# Interface mutations in a minibinder against a *Haemophilus influenzae* transposase

The binder covers a surface of helices, strands and loops on the putative REP-associated tyrosine transposase from *Haemophilus influenzae*, where hydrophobic side chains lie among acidic and basic ones. All structures and binding effects described here are predicted by computation, and none is measured in the laboratory.

Target sequence: MSNYRRDFTKGGLYFFTIVLQDRTKSYLTDYINEFRSAYKQTCEHYPFETVAICILPDHIHLLMQLPENDDNYAIRIAYLKTQFTRQLPKECRQFNKNRQKYRESGIWQRRFWEHLIRDDKDLANHLDYIYYNPVKHGYVEVVKDWPYSSFHRDVKAEIYPEDWGGNPDLKIKGDI

Starting minibinder, 77 residues: MSDDEIDPDEGPYGILRKIVLRILNAAERNAQGMAGKEKKLAIVKRLRRITRRTGSDERLMEVRTKILAVFYAKDSF

Predicted complex (target, then binder):
């Protein structure tokens, strides 16, 4: 019998990749104000700290610091998905043909990638991956030109130089 | 080398500690123009002491997260 389980570490720092069901859509950036609202509501209702985030047209990369004594990243992601989906125009929702019925959850892939950050090198690698991602996907030529990430906050905090060029050779699991 | 200062180029925590000390220096400079300056500077002083003394990567990550929450919450994206 397999002993597989999701990693549930209280107060953990987790990397997530969360993806739209239809990857040809750009809902996350087309409705960025609705996403900001949903994100704020989620942080207020189920507190956590944003170590880093990058919002691409069809997916999100997130480094989430859970509060002390809390391991429930799943409820936070579910709440975020729900709050965003409810703000979308109804015509964005997809009919789920596998069950032949209309579903609100047809906006998002059901599963998400999850990884517990182990140490400072693992953190640095995931930060670099998150902030280079818009260049990797070809949305911009330089990291500073992507507006939908915490990169500019991290420049203010002097975590990154503004003209940071990226780490294009970096390999991580959960890359899409 | 004093007991209260760790050479950031030595020891098992040197890279992350060096990064967090740099971030604290930036937060101290940025606090000069912020509301609640005196309280923010007191927080920097406390977090700098923790950063210099801890042997824990986990504790260093907690300090980093605290700085972002206290000084840069409105700048997340």
């Amino acid at each position: 019998m397999s002993n597989y389980r999701r990693d549930f570490t209280k107060g953990g720092l987790y990397f997530f990749t969360i993806v739209l069901q239809d990857r040809t859509k750009s809902y996350l950036t087309d409705y960025i104000n609705e996403f900001r609202s949903a994100y704020k509501q989620t942080c207020e209702h189920y507190p956590f700290e944003t170590v880093a985030i990058c919002i691409l047209p069809d997916h999100i990369h997130l480094l989430m610091q859970l509060p002390e004594n809390d391991d429930n990243y799943a409820i936070r992601i579910a709440y975020l998905k729900t709050q965003f989906t409810r703000q979308l125009p109804k015509e964005c929702r997809q009919f789920n043909k596998n069950r032949q019925k209309y579903r609100e959850s047809g906006i998002w892939q059901r599963r998400f990638w999850e990884h517990l950050i182990r140490d400072d090198k693992d953190l640095a690698n995931h930060l670099d991956y998150i902030y280079y991602n818009p260049v990797k996907h070809g949305y911009v030529e330089v990291v500073k030109d992507w507006p939908y990430s915490s990169f500019h906050r991290d420049v203010k905090a002097e975590i990154y130089p503004e003209d940071w060029g990226g780490n294009p050779d970096l390999k991580i699991k959960g890359d899409i | 080398m004093s007991d209260d200062e760790i050479d950031p180029d030595e020891g098992p925590y040197g890279i992350l500690r060096k990064i967090v000390l740099r971030i604290l220096n930036a937060a101290e400079r940025n606090a000069q123009g912020m509301a609640g300056k005196e309280k923010k500077l007191a927080i920097v002083k406390r977090l700098r002491r923790i950063t210099r003394r801890t042997g824990s990567d986990e504790r260093l990550m907690e300090v980093r997260t605290k700085i972002l929450a206290v000084f840069y919450a409105k700048d997340s994206f």

The binder meets the target through its first and third helices and its C-terminal tail. Each candidate makes one mutation in the working design, the best so far, and is compared with it.

## 1. Arginine 64 to tyrosine

Changing arginine 64 to tyrosine in the binder's third helix greatly improves predicted binding. The arginine only grazes the target's Val51, Leu127, Asp154 and Ile159, whereas the tyrosine rests against Ile159. This patch is mostly hydrophobic, so it plausibly suits an aromatic ring better than a charged group that is costly to remove from water.

Elsewhere, binder Met61 gains contact with target Leu13, and binder Asp57 no longer sits near the like charge of target Asp120. Tyr64 enters the working design.

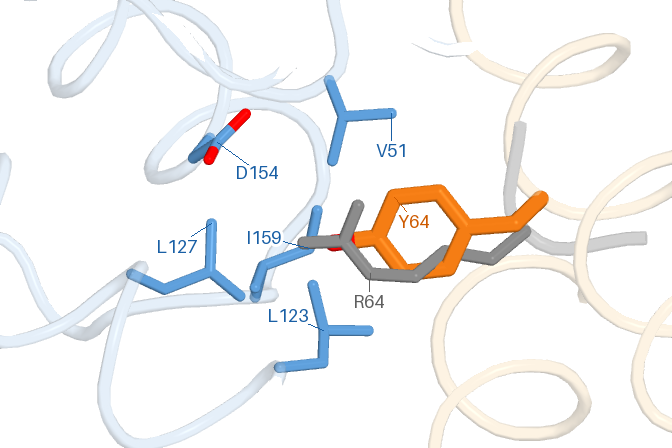
Arginine 64 (gray) to tyrosine (orange), with target Val51, Leu123, Leu127, Asp154 and Ile159 in blue. Only one of the repeated predictions is pictured each time, with dashes for its possible hydrogen bonds; the description keeps to bonds found in a majority of the models.

## 2. Tyrosine 64 to leucine

The candidate that changes tyrosine 64 to leucine is predicted to bind far worse. With the ring that lies against target Ile159 gone, the binder can no longer be placed reliably. Leucine is also hydrophobic, which suggests that the position depends on something more, perhaps the reach or flat face of tyrosine. Tyr64 stays.

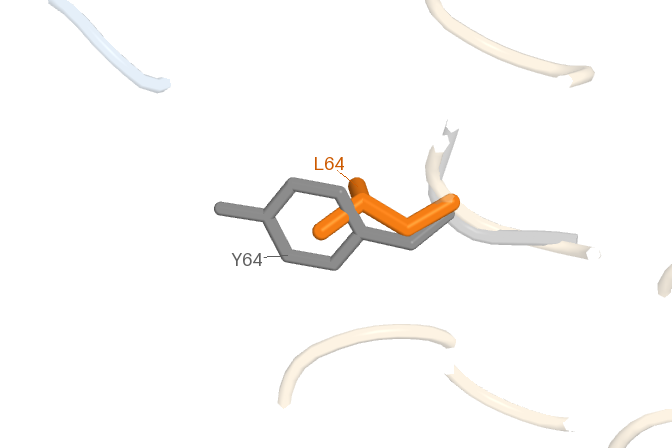
Tyrosine 64 to leucine, with the previous binder superimposed on the new pose and no target residue near enough to draw.

## 3. Arginine 29 to lysine

Predicted binding is sharply reduced on mutating arginine 29 to lysine in the first helix. The arginine forms a salt bridge with target Glu158, while the lysine candidate has no well-defined binding arrangement. Lysine keeps the positive charge, although it is shorter and offers fewer hydrogen bonds, and the contacts do not explain so large a loss. Arg29 is retained.

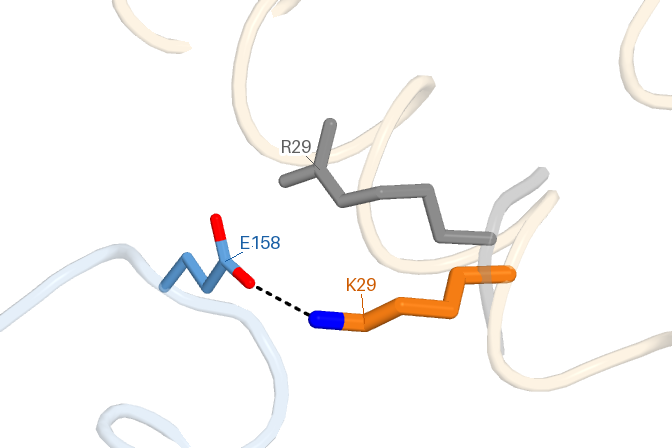
Arginine 29 to lysine, shown with target Glu158.

## 4. Tyrosine 72 to aspartate

In the binder's tail, changing tyrosine 72 to aspartate greatly reduces predicted binding. The tyrosine lies against target Arg153, Lys156 and Ala157, but with aspartate the binder's placement becomes uncertain. An acid might seem a natural partner for two basic residues. However, arginine and lysine also have long hydrocarbon stems, which a ring probably covers much better than a short carboxylate can. The working design keeps Tyr72.

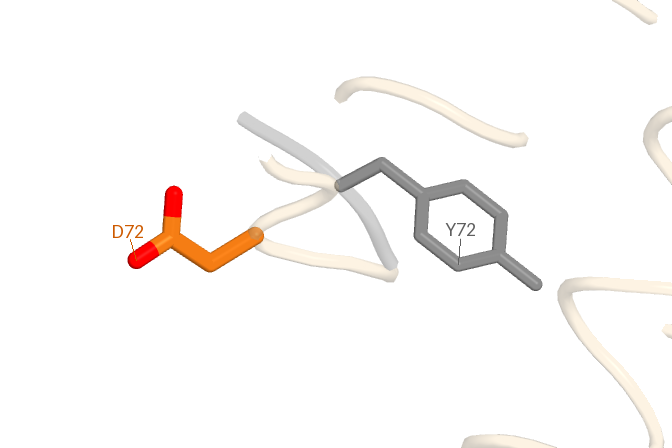
Tyrosine 72 to aspartate, with the earlier binder overlaid on the new pose and no target residue within drawing range.

## 5. Leucine 68 to tryptophan

With leucine 68 mutated to tryptophan in the third helix, the design is predicted to bind much worse. The leucine sits against target Arg153, and the tryptophan candidate yields no dependable model of the complex. One reasonable inference is that the bulky indole does not fit where this helix meets the target. Leu68 remains.

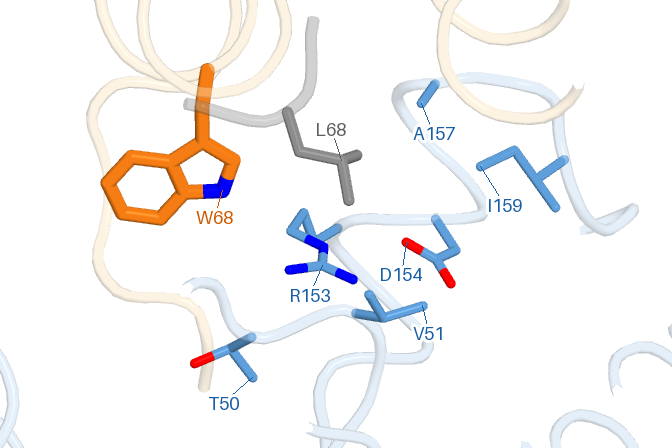
Leucine 68 to tryptophan, with target Thr50, Val51, Arg153, Asp154, Ala157 and Ile159.

## 6. Tyrosine 13 to aspartate

Mutating tyrosine 13 to aspartate, in the loop before the first helix, leaves predicted binding essentially unchanged. The tyrosine only brushes target Asp120, and the aspartate has no lasting partner, so little direct contact appears to be at stake.

Shifts elsewhere may offset one another. For example, binder Ile19 and Ala26 gain contact with target Ile159 and Ala157, respectively, while binder Phe77 loses a backbone hydrogen bond to target Arg36. The mutation is not carried forward.

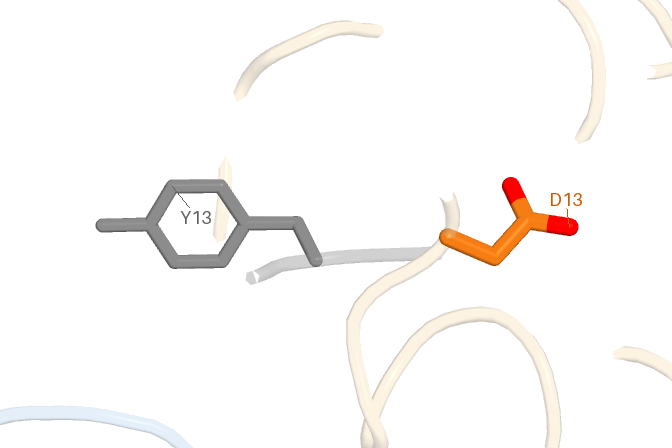
Tyrosine 13 to aspartate, with the previous binder aligned to the new pose and no target residue close enough to show.

## 7. Arginine 22 to lysine

Changing arginine 22 to lysine in the first helix improves predicted binding. The arginine donates a hydrogen bond to the backbone of target Glu158, whereas the lysine only skims Ala157, Glu158 and Ile159. Meanwhile, binder Tyr64 gains packing against target Val51. That added contact may contribute, but the contacts at position 22 itself do not account for the gain. Lys22 joins Tyr64 in the working design.

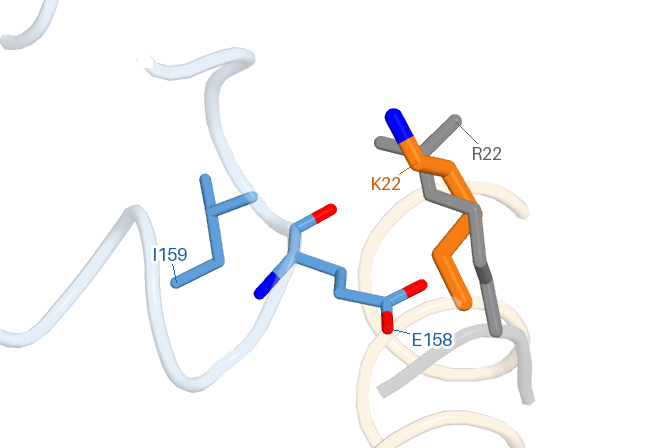
Arginine 22 to lysine, beside target Glu158 and Ile159.

## 8. Tyrosine 13 to lysine

Predicted binding is reduced by the mutation of tyrosine 13 to lysine. The tyrosine's glancing contact with target Asp120 disappears, and the lysine finds no stable partner despite its complementary charge. Binder Gly14 and Ile15 also lose their backbone hydrogen bonds to Asp120, and binder Asp57 comes close to that same acid.

Aspartate is tolerated at position 13, so disturbance of these neighboring bonds is a likelier cause than removal of the ring. Tyr13 is kept.

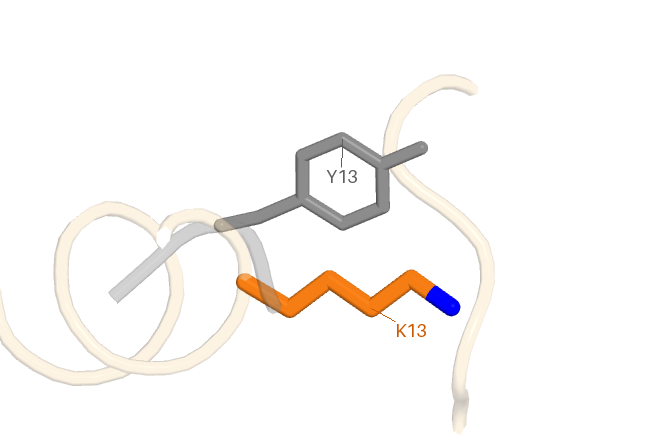
Tyrosine 13 to lysine, with the earlier binder superimposed on the new pose and no target residue near enough to appear.

## 9. Leucine 16 to arginine

Mutating leucine 16 to arginine, near the start of the first helix, probably reduces predicted binding. The leucine meets target Asp120 through both side-chain packing and a backbone hydrogen bond. The arginine forms a salt bridge with it instead, and the backbone bonds from binder Gly14 and Ile15 are lost as well.

The first turn of a helix exposes backbone NH groups that are well suited to holding a carboxylate. A flexible salt bridge may be a poor substitute, even though binder Pro12 gains contact with target Leu127 and Ile159. Leu16 stays.

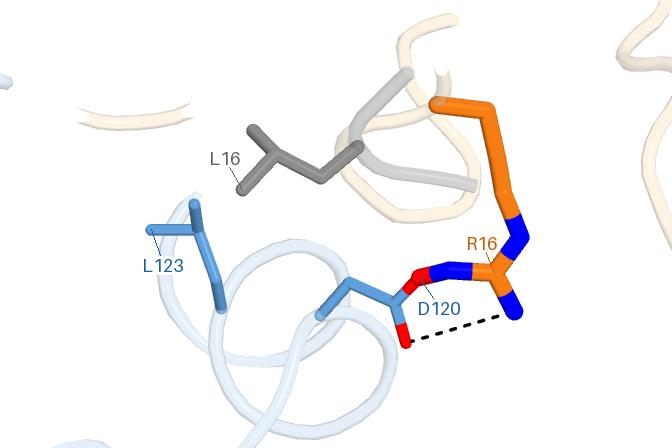
Leucine 16 to arginine, with target Asp120 and Leu123.

## 10. Aspartate 57 to phenylalanine

The mutation of aspartate 57 to phenylalanine in the third helix gives a candidate predicted to bind far better. The aspartate makes only marginal contact with target Arg118, while the phenylalanine lies across target Leu13, Arg118, Asp119 and Asp120. The gain probably reflects both the newly covered surface and the removal of a negative charge near an acidic stretch of the target.

Packing also spreads elsewhere, with binder Tyr13, Ile23 and Met61 reaching target Asp119, Ala157 and Val51, respectively. Binder Asn30 loses its hydrogen bond to the backbone of target Lys156. Phe57 is added to the working design.

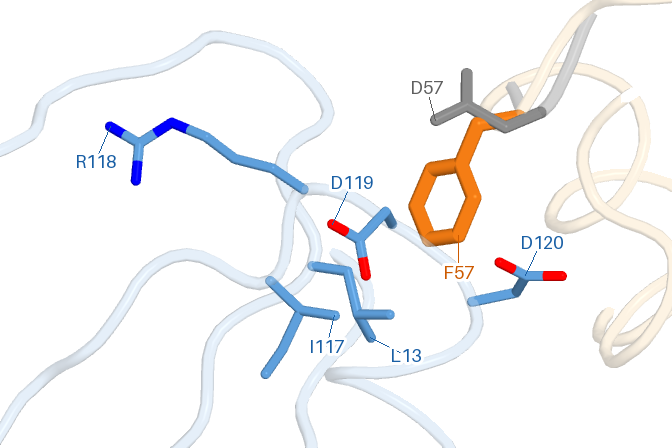
Aspartate 57 to phenylalanine, with target Leu13, Ile117, Arg118, Asp119 and Asp120.

## 11. Lysine 22 to arginine

Returning lysine 22 to arginine leaves predicted binding about the same. The lysine lightly touches target Ala157 and Glu158, and the arginine restores the hydrogen bond to the Glu158 backbone. In exchange, binder Ile23 loses contact with target Ala157, and binder Phe77 loses its backbone bond to target Arg36. The earlier advantage of lysine is not evident with Phe57 present, so it seems to depend on context. Lys22 remains.

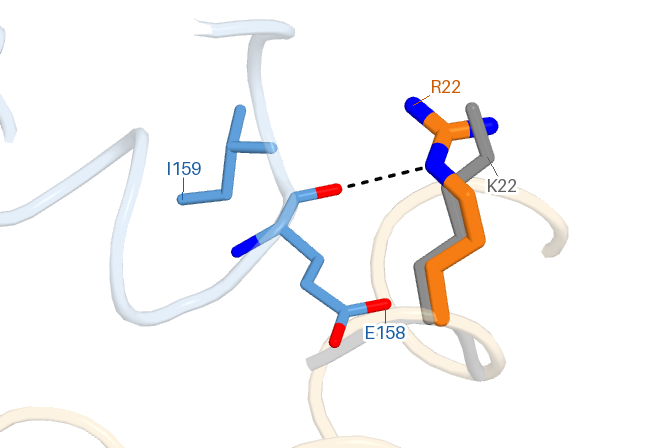
Lysine 22 to arginine, next to target Glu158 and Ile159.

## 12. Serine 76 to glutamine

When the tail is mutated from serine 76 to glutamine, predicted binding is effectively unchanged. The serine rests against target Arg153, whereas the longer glutamine contacts target Thr50 and forms a hydrogen bond with it. The neighboring binder residue Phe77 loses its backbone bond to target Arg36, so the candidate may simply trade one polar interaction for another. Ser76 is retained.

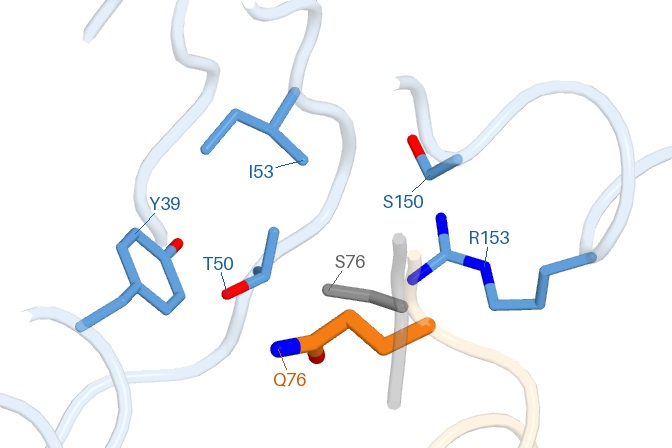
Serine 76 to glutamine, with target Tyr39, Thr50, Ile53, Ser150 and Arg153.

## 13. Arginine 29 to tyrosine

Changing arginine 29 to tyrosine makes no appreciable difference to predicted binding. The salt bridge to target Glu158 is gone, and the tyrosine makes no persistent contact in its place. The bridge therefore appears dispensable in this working design. Its loss alone is thus a doubtful explanation for the earlier lysine result, although that candidate lacks Lys22 and Phe57. The working design keeps Arg29.

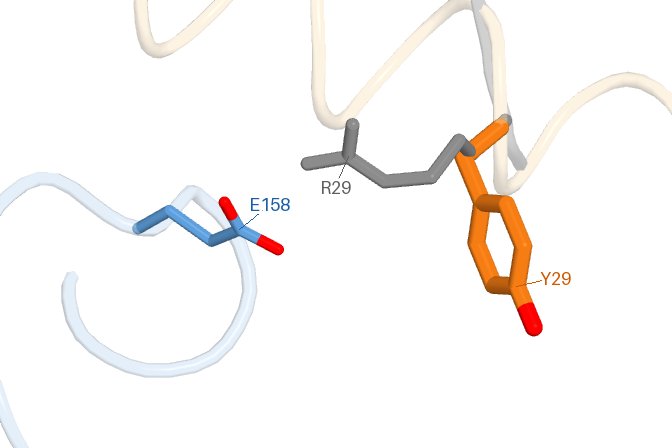
Arginine 29 to tyrosine, shown with target Glu158.

## 14. Tyrosine 72 to glutamate

The candidate that changes tyrosine 72 to glutamate is predicted to bind worse. Of the tyrosine's partners on the target, Arg153, Lys156 and Ala157, the glutamate keeps only Arg153 and forms no salt bridge. Binder Phe57 and Met61 also lose their respective contacts with target Leu13 and Val51. Together with the aspartate result, this suggests that broad packing matters more here than charge complementarity. Tyr72 stays.

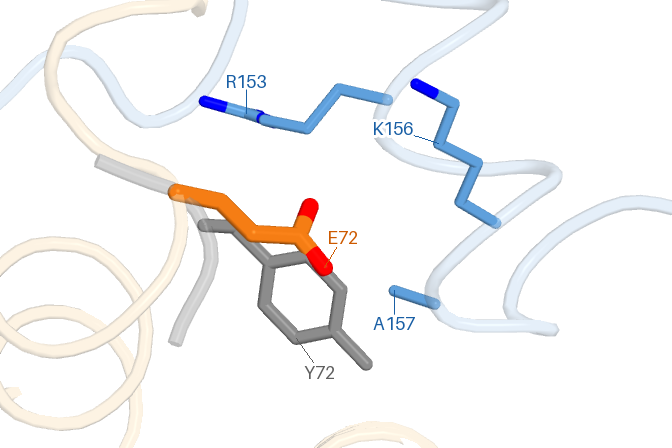
Tyrosine 72 to glutamate, with target Arg153, Lys156 and Ala157.

## The final design and what the predictions favor

The best design overall combines arginine 64 to tyrosine, arginine 22 to lysine and aspartate 57 to phenylalanine. It is predicted to bind far better than the starting design, and its interface is modelled with confidence.

Final sequence: MSDDEIDPDEGPYGILRKIVLKILNAAERNAQGMAGKEKKLAIVKRLRRITRRTGSFERLMEVYTKILAVFYAKDSF

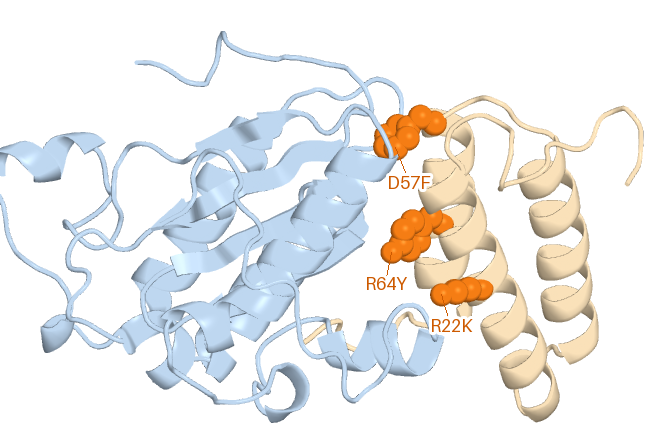
The whole final complex, with the target in pale blue, the binder in pale orange and the side chains that differ from the start as orange spheres.

The predictions favor aromatic side chains at three binder positions. Phe57 covers target Leu13 and the stretch from Arg118 to Asp120, Tyr64 meets target Val51 and Ile159, and Tyr72 lies along target Arg153, Lys156 and Ala157. They also favor a moderately sized leucine at position 68, and appear to favor keeping the backbone of binder Gly14, Ile15 and Leu16 bonded to target Asp120.

Other hydrophobic contacts are modelled but not tested by mutation. Binder Ile19 and Ile23 rest on target Ile159, and binder Phe77 sits among target residues including Phe35, Tyr39, Ile53 and Ile55.

The predictions disfavor acids at binder position 72, leucine at 64, tryptophan at 68, lysine at 13 or 29 and probably arginine at 16. In this series, a new salt bridge or side-chain hydrogen bond does not by itself improve predicted binding, and the largest gains come from replacing loosely engaged charged residues with rings that fit the target's surface.